The target is an Arm DNA-binding domain-containing protein from Pseudomonas, possibly just one domain of it: MGKLTANQVKNLVEAGTYEDGEGLRLLVKPSGRKTWVLRFQLNGKRREMGLGSYPQLDLKKARAAAYENKVQILNGTDPLAKRQAEQAAQREAARRELAQLITFEKLAADYRDAHGSSWSEKWRKGWLRKLDSAALALCRLDALHSPTSKL

The starting binder is a 91-residue minibinder: SEEEKFAKFLKELIKKVRKSIRAAKRIYNIVEQELEEAEARGDEGDDEEEEEEDKEEIKDLRKLKRKYKGLIMLLELLEEVLEFIKKEANQ

The two are predicted to dock like this:
């Protein structure tokens, strides 16, 4: 049985940490944003993991999520470490997909190099103007922010 | 015709840009989730070494969040420009 009610969770506006019991807490941020966290101990160290945000995760769902994670802890699994590993793997897979893409500028140059000599002068110049528009200059800046870059 | 070849090229390029947007958004969403979790831990840490590690993690995640938000905005602008060029080429 927890200390919070659904009405309390809905209506809380004062920033702070609100205990429901057995490690489950509602964090209310100054912005009014509400997030659920689970505080637990593992190997003598205190840890906290996020469970999700209100209202997507209401009080009943937050209690169920806390219970499921506590069961993992009892079975010898660190649910925070497991989540972090899964998130890192998903992020890396998406990064690899993004890294396989090439910039618009490079694609346009390759297309021009492959077909440009067979085009009439008028068509070639028209194509270049469309590629050299002010909007294409912005694409060059986008290439500098590739996902493989540290900064 | 050359106009048809150019339109087909633009269509394929727009597809690639859309794929890039989706991938960048997936990374952004994961980073946002990681940041929320790290911020929750940082407020409740019990020792100074763990608290300092959490602060550095939060700093790195905020950098990543800004980077991918900027990338998404630029890619969406690129998509709009390519759609405009495609419309113009069809006239």
């Amino acid at each position: 049985m927890g200390k919070l009610t659904a009405n309390q969770v809905k209506n809380l506006v004062e920033a702070g940490t609100y205990e429901d019991g057995e490690g489950l807490r509602l964090l209310v941020k100054p912005s009014g944003r509400k997030t659920w966290v689970l505080r637990f101990q593992l190997n003598g160290k205190r840890r906290e993991m996020g469970l999700g945000s209100y209202p997507q995760l209401d009080l009943k769902k937050a209690r169920a999520a806390a219970y499921e994670n506590k069961v993992q802890i009892l079975n010898g699994t660190d649910p925070l470490a497991k989540r972090q590993a899964e998130q890192a793997a998903q992020r890396e897979a998406a990064r690899r997909e993004l890294a396989q893409l090439i910039t618009f500028e490079k694609l346009a140059a390759d297309y021009r190099d492959a077909h440009g000599s067979s085009w009439s002068e008028k068509w070639r110049k028209g194509w270049l103007r469309k590629l050299d528009s002010a909007a294409l200059a912005l694409c060059r800046l986008d290439a500098l922010h590739s996902p493989t870059s540290k900064l | 015709s050359e106009e048809e070849k150019f339109a087909k090229f633009l269509k394929e390029l727009i597809k690639k840009v859309r794929k890039s947007i989706r991938a960048a958004k997936r990374i952004y969403n994961i980073v946002e989730q990681e940041l929320e979790e790290a911020e929750a831990r940082g407020d409740e840490g019990d020792d100074e070494e763990e608290e300092e590690e959490d602060k550095e993690e939060i700093k790195d995640l905020r950098k990543l969040k800004r980077k991918y938000k900027g990338l998404i905005m630029l890619l969406e602008l690129l998509e709009e420009v390519l759609e405009f060029i495609k419309k113009e080429a069809n006239q």

The target's site includes a helical stretch from L80 to L101, a largely hydrophobic surface around F104, L107, Y111, W123 and W127, and strands bearing R25, R33, R39 and R46. The binder has two helices joined by a loop, and helix 1 initially makes most of the contacts. All structures and binding effects described here, however plausible, are computed and have not been measured. Each trial makes replacements in the incumbent, the best binder so far, and is compared with it.

Q: What do E50L+L77E+L78I, all in helix 2, do to the starting binder?

A: The combination is predicted to be neutral, so the starting binder remains the incumbent. Binder I78 gains contact with target A137 and L138, which L78 did not hold. Position 50 loses a glancing touch with target R46, and position 77 stays disengaged. The new hydrophobic contact brings no net gain in this company.

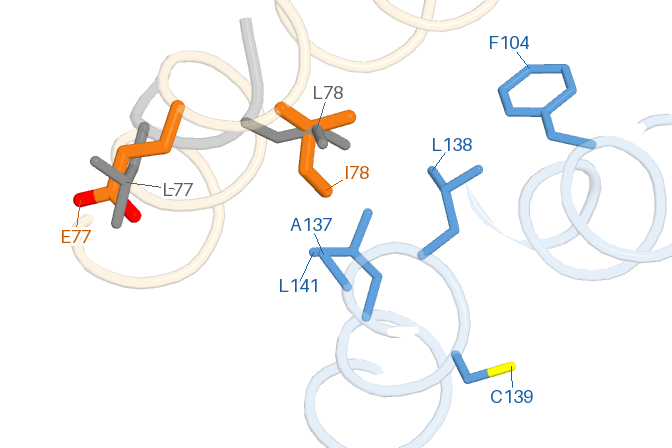
L78I and L77E near target F104, A137, L138 and L141, with old side chains gray, new ones orange and target residues blue. The close-ups each come from a single predicted structure, whose polar contacts are dashed; the discussion ignores those that don't recur across predictions.

Q: How does K5E+A23V+I85L fare?

A: The modelled interaction gets stronger, and this becomes the incumbent. In helix 1, A23 reached only target L98, whereas the larger valine also meets A94 and E97, plausibly filling spare room. Binder position 5 goes from grazing target Y111 to a backbone hydrogen bond with it. In helix 2, L85 keeps isoleucine's contact with target K130. The credit cannot be divided among the three.

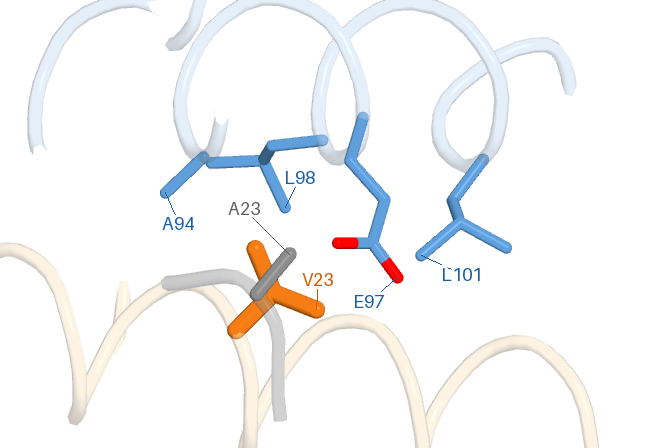
A23V beside target A94, E97, L98 and L101.

Q: What follows from K16H+V23K in helix 1?

A: The pair is predicted to be deleterious and is dropped. Binder H16 keeps target L101, trades F104 for I102 and L107, and hydrogen-bonds to the I102 backbone. Binder K23 gives up target A94 but gains L101 and a salt bridge to E97. These new bonds may not repay the loss of a compact hydrophobe at 23 or a long cation at 16.

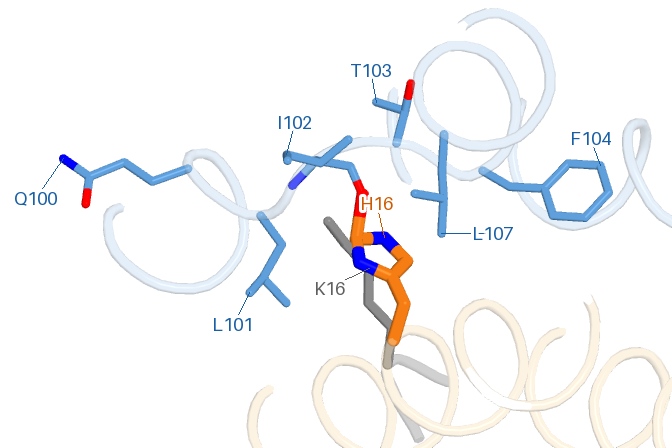
K16H with target L101, I102, F104 and L107.

Q: And E5Q+K19R, also in helix 1?

A: These are predicted to be tolerated, with no gain, and the incumbent stays. Binder Q5 hydrogen-bonds to target H115 in place of the backbone bond to Y111. Binder R19 rests against target L101 as lysine did. One polar link replaces another, and the long basic side chain at 19 keeps its role.

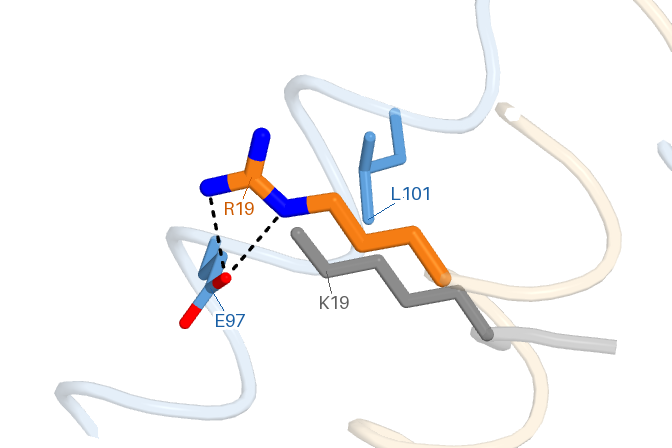
K19R next to target E97 and L101.

Q: What is the effect of L13I+I27G?

A: This pair underperforms badly in silico and is discarded. In the incumbent's helix 1, L13 lies against target F104, and I27 against R91, A94 and R95. The variant cannot be placed reliably on the target. Glycine removes a hydrophobic side chain and tends to destabilize helices, making it the likelier cause, though isoleucine's different branching at 13 could contribute.

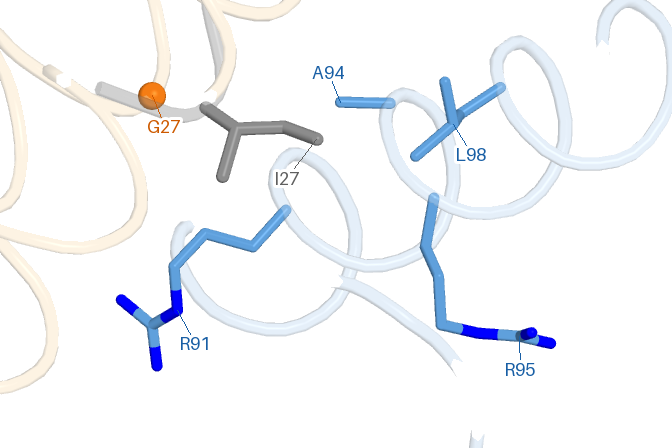
I27G with target R91, A94, R95 and L98.

Q: How about I27F+V31D+K67T?

A: The set is predicted to be severely damaging, and the incumbent stands. Again the model finds no trustworthy binding arrangement. Besides I27's contacts, the incumbent has only light touches here: V31 in helix 1 with target R91, and K67 in helix 2 with target L144 and S146. Position 27 may need a medium-sized hydrophobe, but neither glycine nor phenylalanine is tested alone, and a charge at 31 could also be costly.

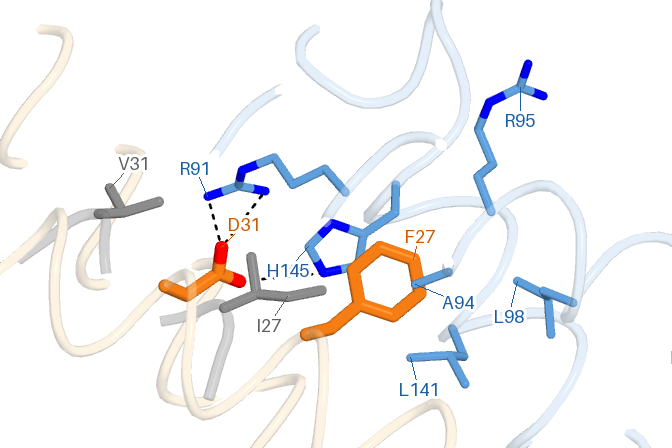
I27F and V31D near target R91, A94, R95 and L98.

Q: What does E3Y do on its own?

A: It is predicted to be neutral and is not kept. Near the start of helix 1, glutamate and tyrosine both lie against target W123. An aromatic ring might seem a natural partner for tryptophan, but this position appears indifferent between the two.

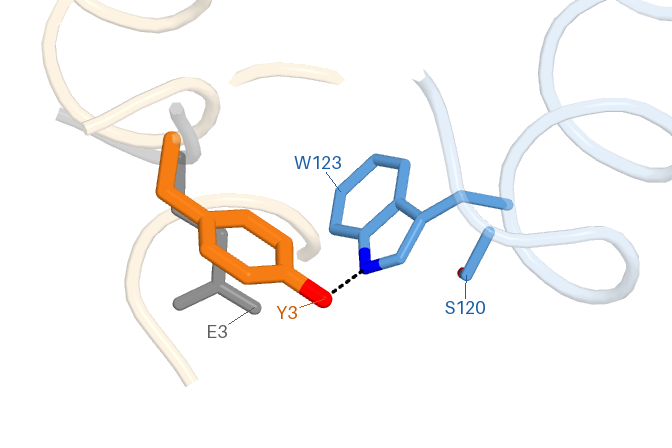
E3Y near target S120 and W123, with the old binder laid onto the new pose.

Q: Where does I30M+L61F lead?

A: It outperforms the incumbent in silico and takes its place. In helix 1, M30 keeps target Q90 and R91 while exchanging Q87 for A94. Flexible, unbranched methionine may fit better along the nonpolar stems of those polar residues. In helix 2, F61 just brushes target R91, where leucine had no lasting contact. Binder I27 also gains target L98. Either replacement could be responsible.

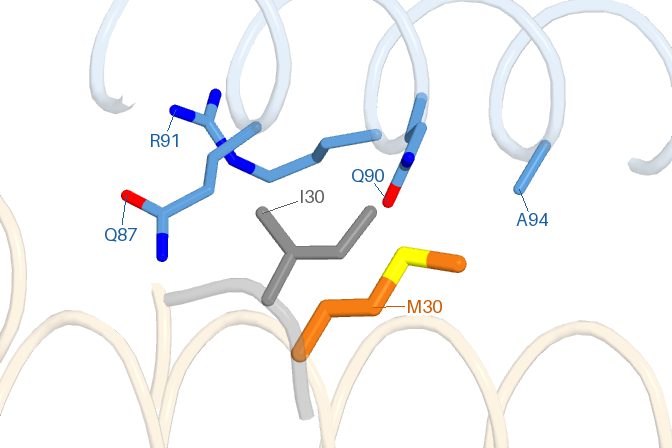
I30M among target Q87, Q90, R91 and A94.

Q: What happens with E5Q+F9L+D46G?

A: The modelled interaction is essentially unchanged, and so is the incumbent. In helix 1, Q5 leans on target H115 instead of skimming Y111 and W119, while L9 keeps target Y111 but loses phenylalanine's reach to L107 and L131. In the loop, G46 forfeits salt bridges to target R39 and R46. The contacts do not explain why this costs so little, although exposed salt bridges often add little in water.

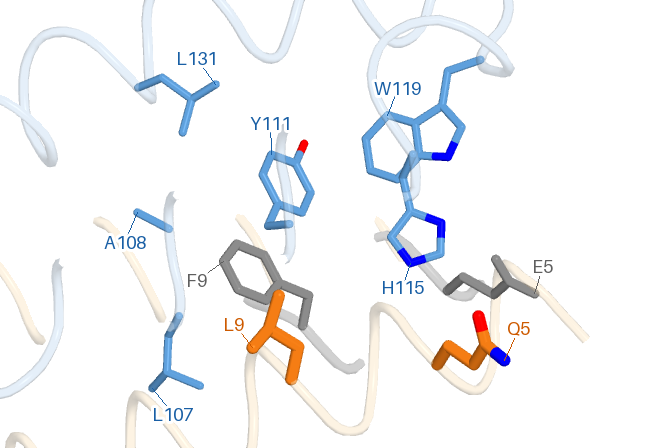
F9L and E5Q near target L107, Y111, H115, W119 and L131.

Q: How does K16R compare?

A: It is predicted to be beneficial and is carried forward. In helix 1, lysine touched target F104 and L107, and arginine adds L101. Binder E2 and E5 also gain hydrogen bonds to target S120 and Y111. This gain belongs to a single replacement. Arginine probably covers the hydrophobic patch with its long stem and flat tip while leaving its charge accessible to water.

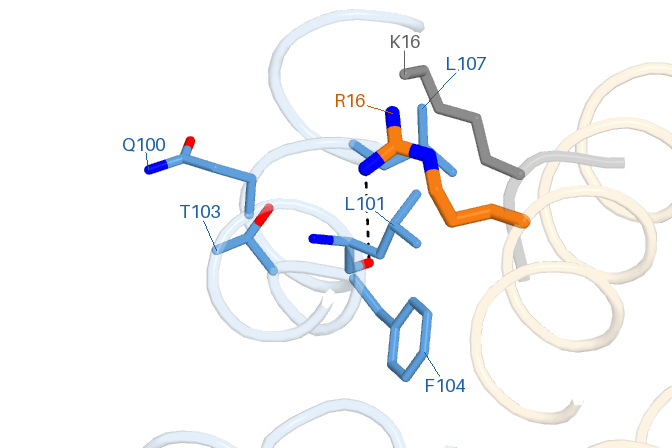
K16R against target L101, F104 and L107.

Q: What comes of R16L+K19R+E34R, all in helix 1?

A: The modelled interaction gets much weaker, so none is kept. Binder L16 retains only target F104, and binder R19 still meets target L101. Binder E34 touched target Q87 and formed a salt bridge with R91, whereas R34 moves to Q84 and puts a positive charge near R91. Since K19R was tolerated earlier, the shorter reach at 16 and the charge reversal at 34 are the likely causes.

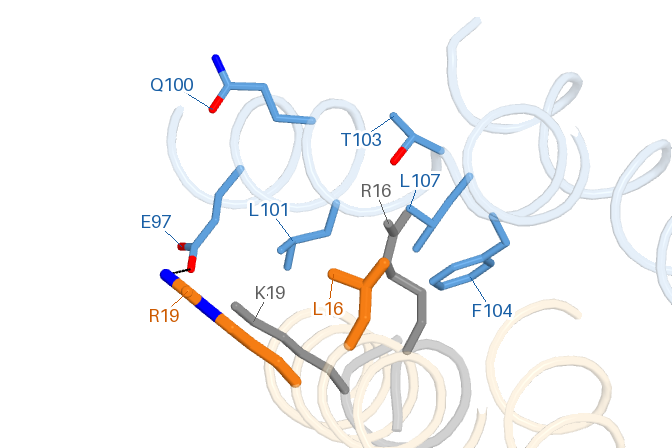
R16L and K19R with target E97, L101, F104 and L107.

Q: What is the result of E36D?

A: It is inferior by the computed score and is set aside. In helix 1, E36 only grazes target R33, and the shorter aspartate loses that touch. Binder helix 2 also loses contacts with target L138 and L151. The local change hardly explains the result, though aspartate's lower helix propensity may matter.

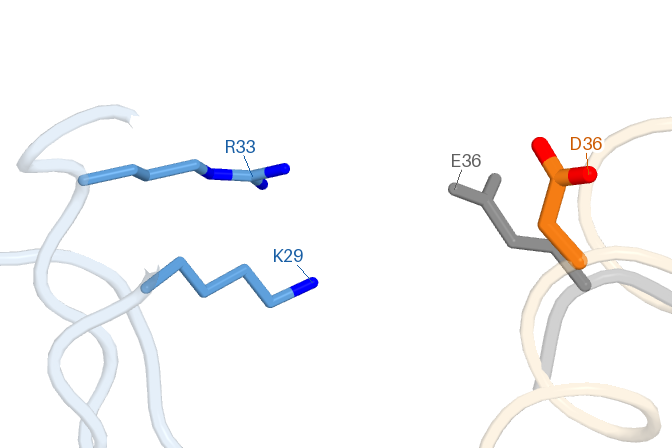
E36D near target K29 and R33.

Q: How does R16Q+L71N perform?

A: The pair is predicted to be deleterious, leaving the incumbent in place. In helix 1, Q16 keeps target F104 but loses L101 and L107, just as leucine did. In helix 2, N71 meets target L144, replacing leucine's faint contacts with L98 and H145. This fits a preference for a long, basic residue at 16, although the polar asparagine may share the blame.

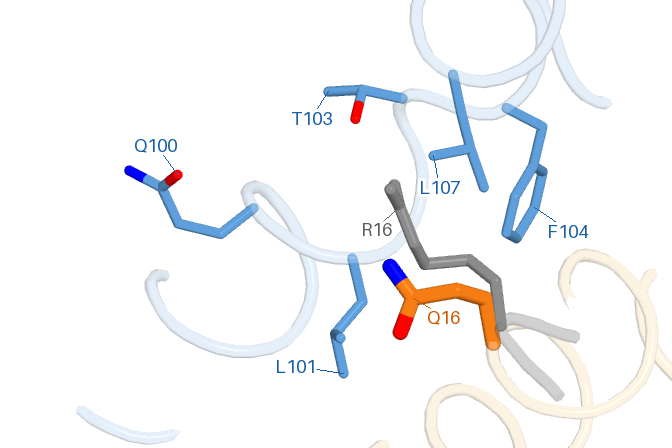
R16Q beside target L101, F104 and L107.

Q: What about M30Y+D46W?

A: This variant underperforms in silico and is not adopted. In helix 1, Y30 touches target Q90 and R91, as methionine does. In the loop, D46 by now simply rests against target R46, and tryptophan reaches R39 as well. Meanwhile, binder L64 and Y68 lose target L151. The bulky rings may disturb the wider fit more than they help locally.

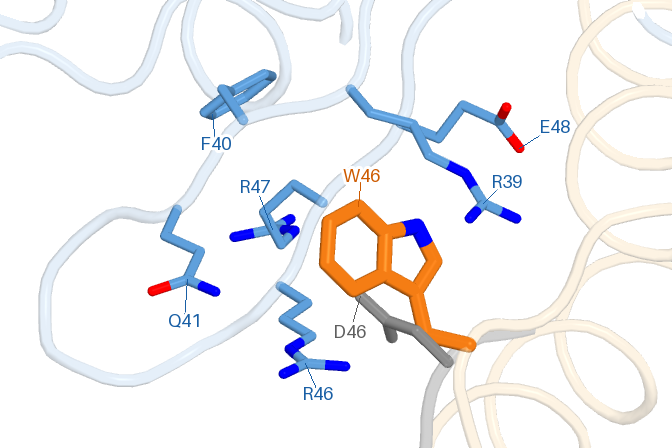
D46W near target R39, R46 and E48, with the old binder laid onto the new pose.

Q: What do F6N+A40V+E44Q in helix 1 bring?

A: They are predicted to be neutral overall, and the incumbent is retained. The binder shifts on the target. Binder N6 loses phenylalanine's contacts with target W127, K130 and L131, while V40 reaches target T35, where alanine was disengaged. Binder Q44 removes a like-charge pairing with target E48 and trades a backbone hydrogen bond with R46 for hydrogen bonds to T17 and R25. Gains at one end of the helix may offset losses at the other.

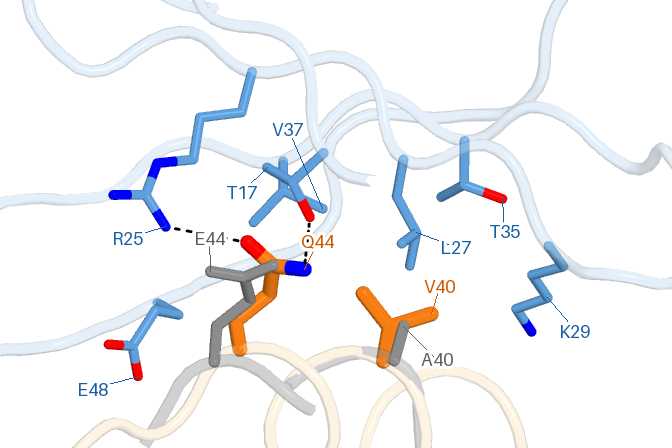
E44Q and A40V near target T17, R25, T35 and E48, with the old binder laid onto the new pose.

Q: How does F6H+D46T turn out?

A: It is predicted to be damaging and is dropped. In helix 1, H6 leaves target W127, K130 and L131 for Y111, H115 and W119, hydrogen-bonding to Y111. In the loop, T46 loses touch with target R46. Binder E2 and E5 also lose their hydrogen bonds. Both positions have changed before without net cost, so this combination may simply lack compensating gains.

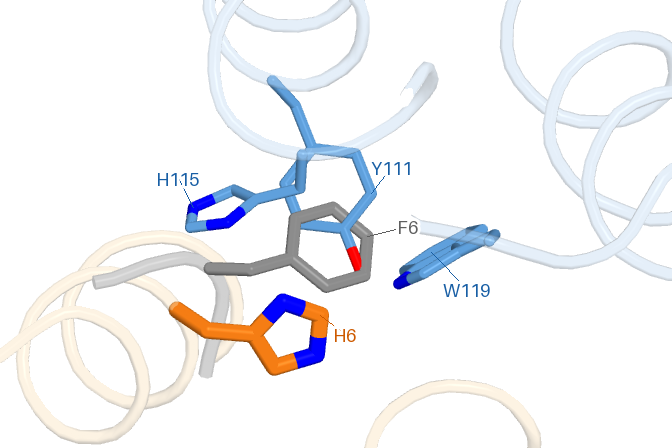
F6H with target Y111, H115 and W119, with the old binder laid onto the new pose.

Q: What is the outcome of E5K+M30L in helix 1?

A: The modelled interaction gets weaker, and the incumbent holds. Binder E5 hydrogen-bonded to target Y111 and touched W119, whereas lysine has only a backbone bond to Y111. Binder L30 meets the same target Q90 and R91 as methionine. Both replacements undo parts of earlier gains, which suggests that at least one of E5 and M30 matters.

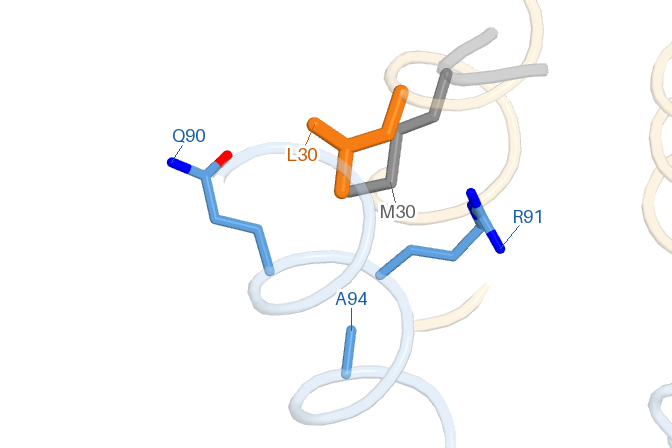
M30L beside target Q90, R91 and A94.

Q: What does V17M+E34Y do in helix 1?

A: It is far inferior by the computed score and is discarded. Binder M17 touches target F104 as valine did, but Y34 loses both target Q87 and the salt bridge to R91. Both variants lacking E34 fare very poorly, which points to that charge pair, although neither isolates it and methionine could crowd position 17.

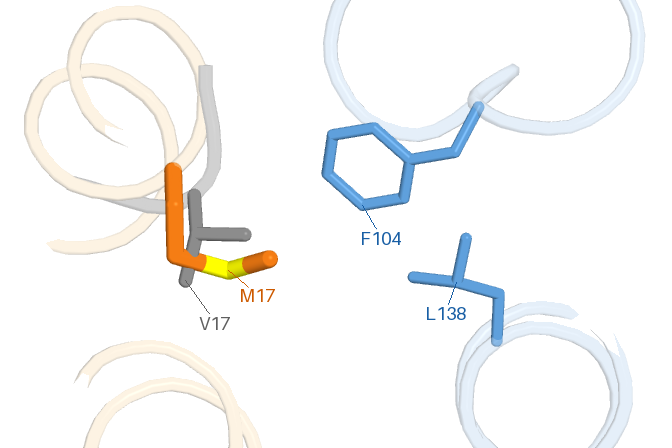
V17M near target F104 and L138.

The best design overall carries K5E+K16R+A23V+I30M+L61F+I85L, and its sequence is: SEEEEFAKFLKELIKRVRKSIRVAKRIYNMVEQELEEAEARGDEGDDEEEEEEDKEEIKDFRKLKRKYKGLIMLLELLEEVLEFLKKEANQ

It is predicted to be far superior to the starting binder, and its interface is modelled with confidence.

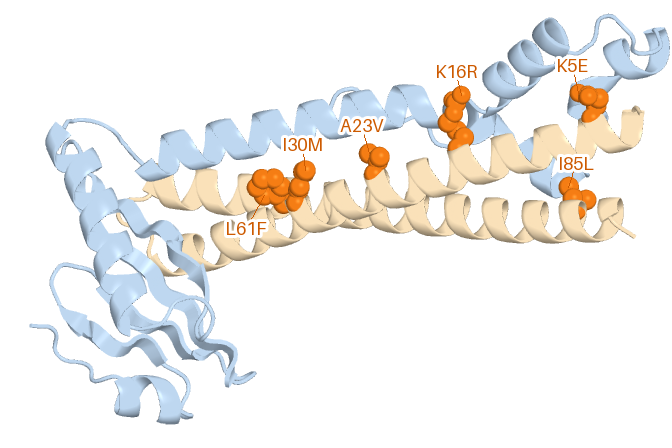
The final complex, with the target pale blue, the binder pale orange and side chains that differ from the start as orange spheres.

For this target, the predictions favor a binder whose helix 1 is hydrophobic along the contact face, with well-placed charges. Binder L13 and V17 cover target F104, and R16, the only gain traced to one replacement, spans target L101, F104 and L107. Compact V23, medium-sized I27 and flexible M30 follow the target helix from L98 back to Q90. Acidic E34 pairs with target R91, while binder R26 and E37 pair with target E97 and R83. Binder helix 2 adds leucines against target F104, L131, L138 and L141.

Binder F6 and F9 meet the surface around target W127, though each can be replaced in some combinations without net predicted loss. Binder position 3 accepts tyrosine, position 5 glutamine and position 19 arginine. The predictions argue against shorter residues at 16, glycine or phenylalanine at 27, loss of the acid at 34 and aspartate at 36. Of these, only the last is tested alone. Extra contacts or bulk do not by themselves assure stronger predicted binding.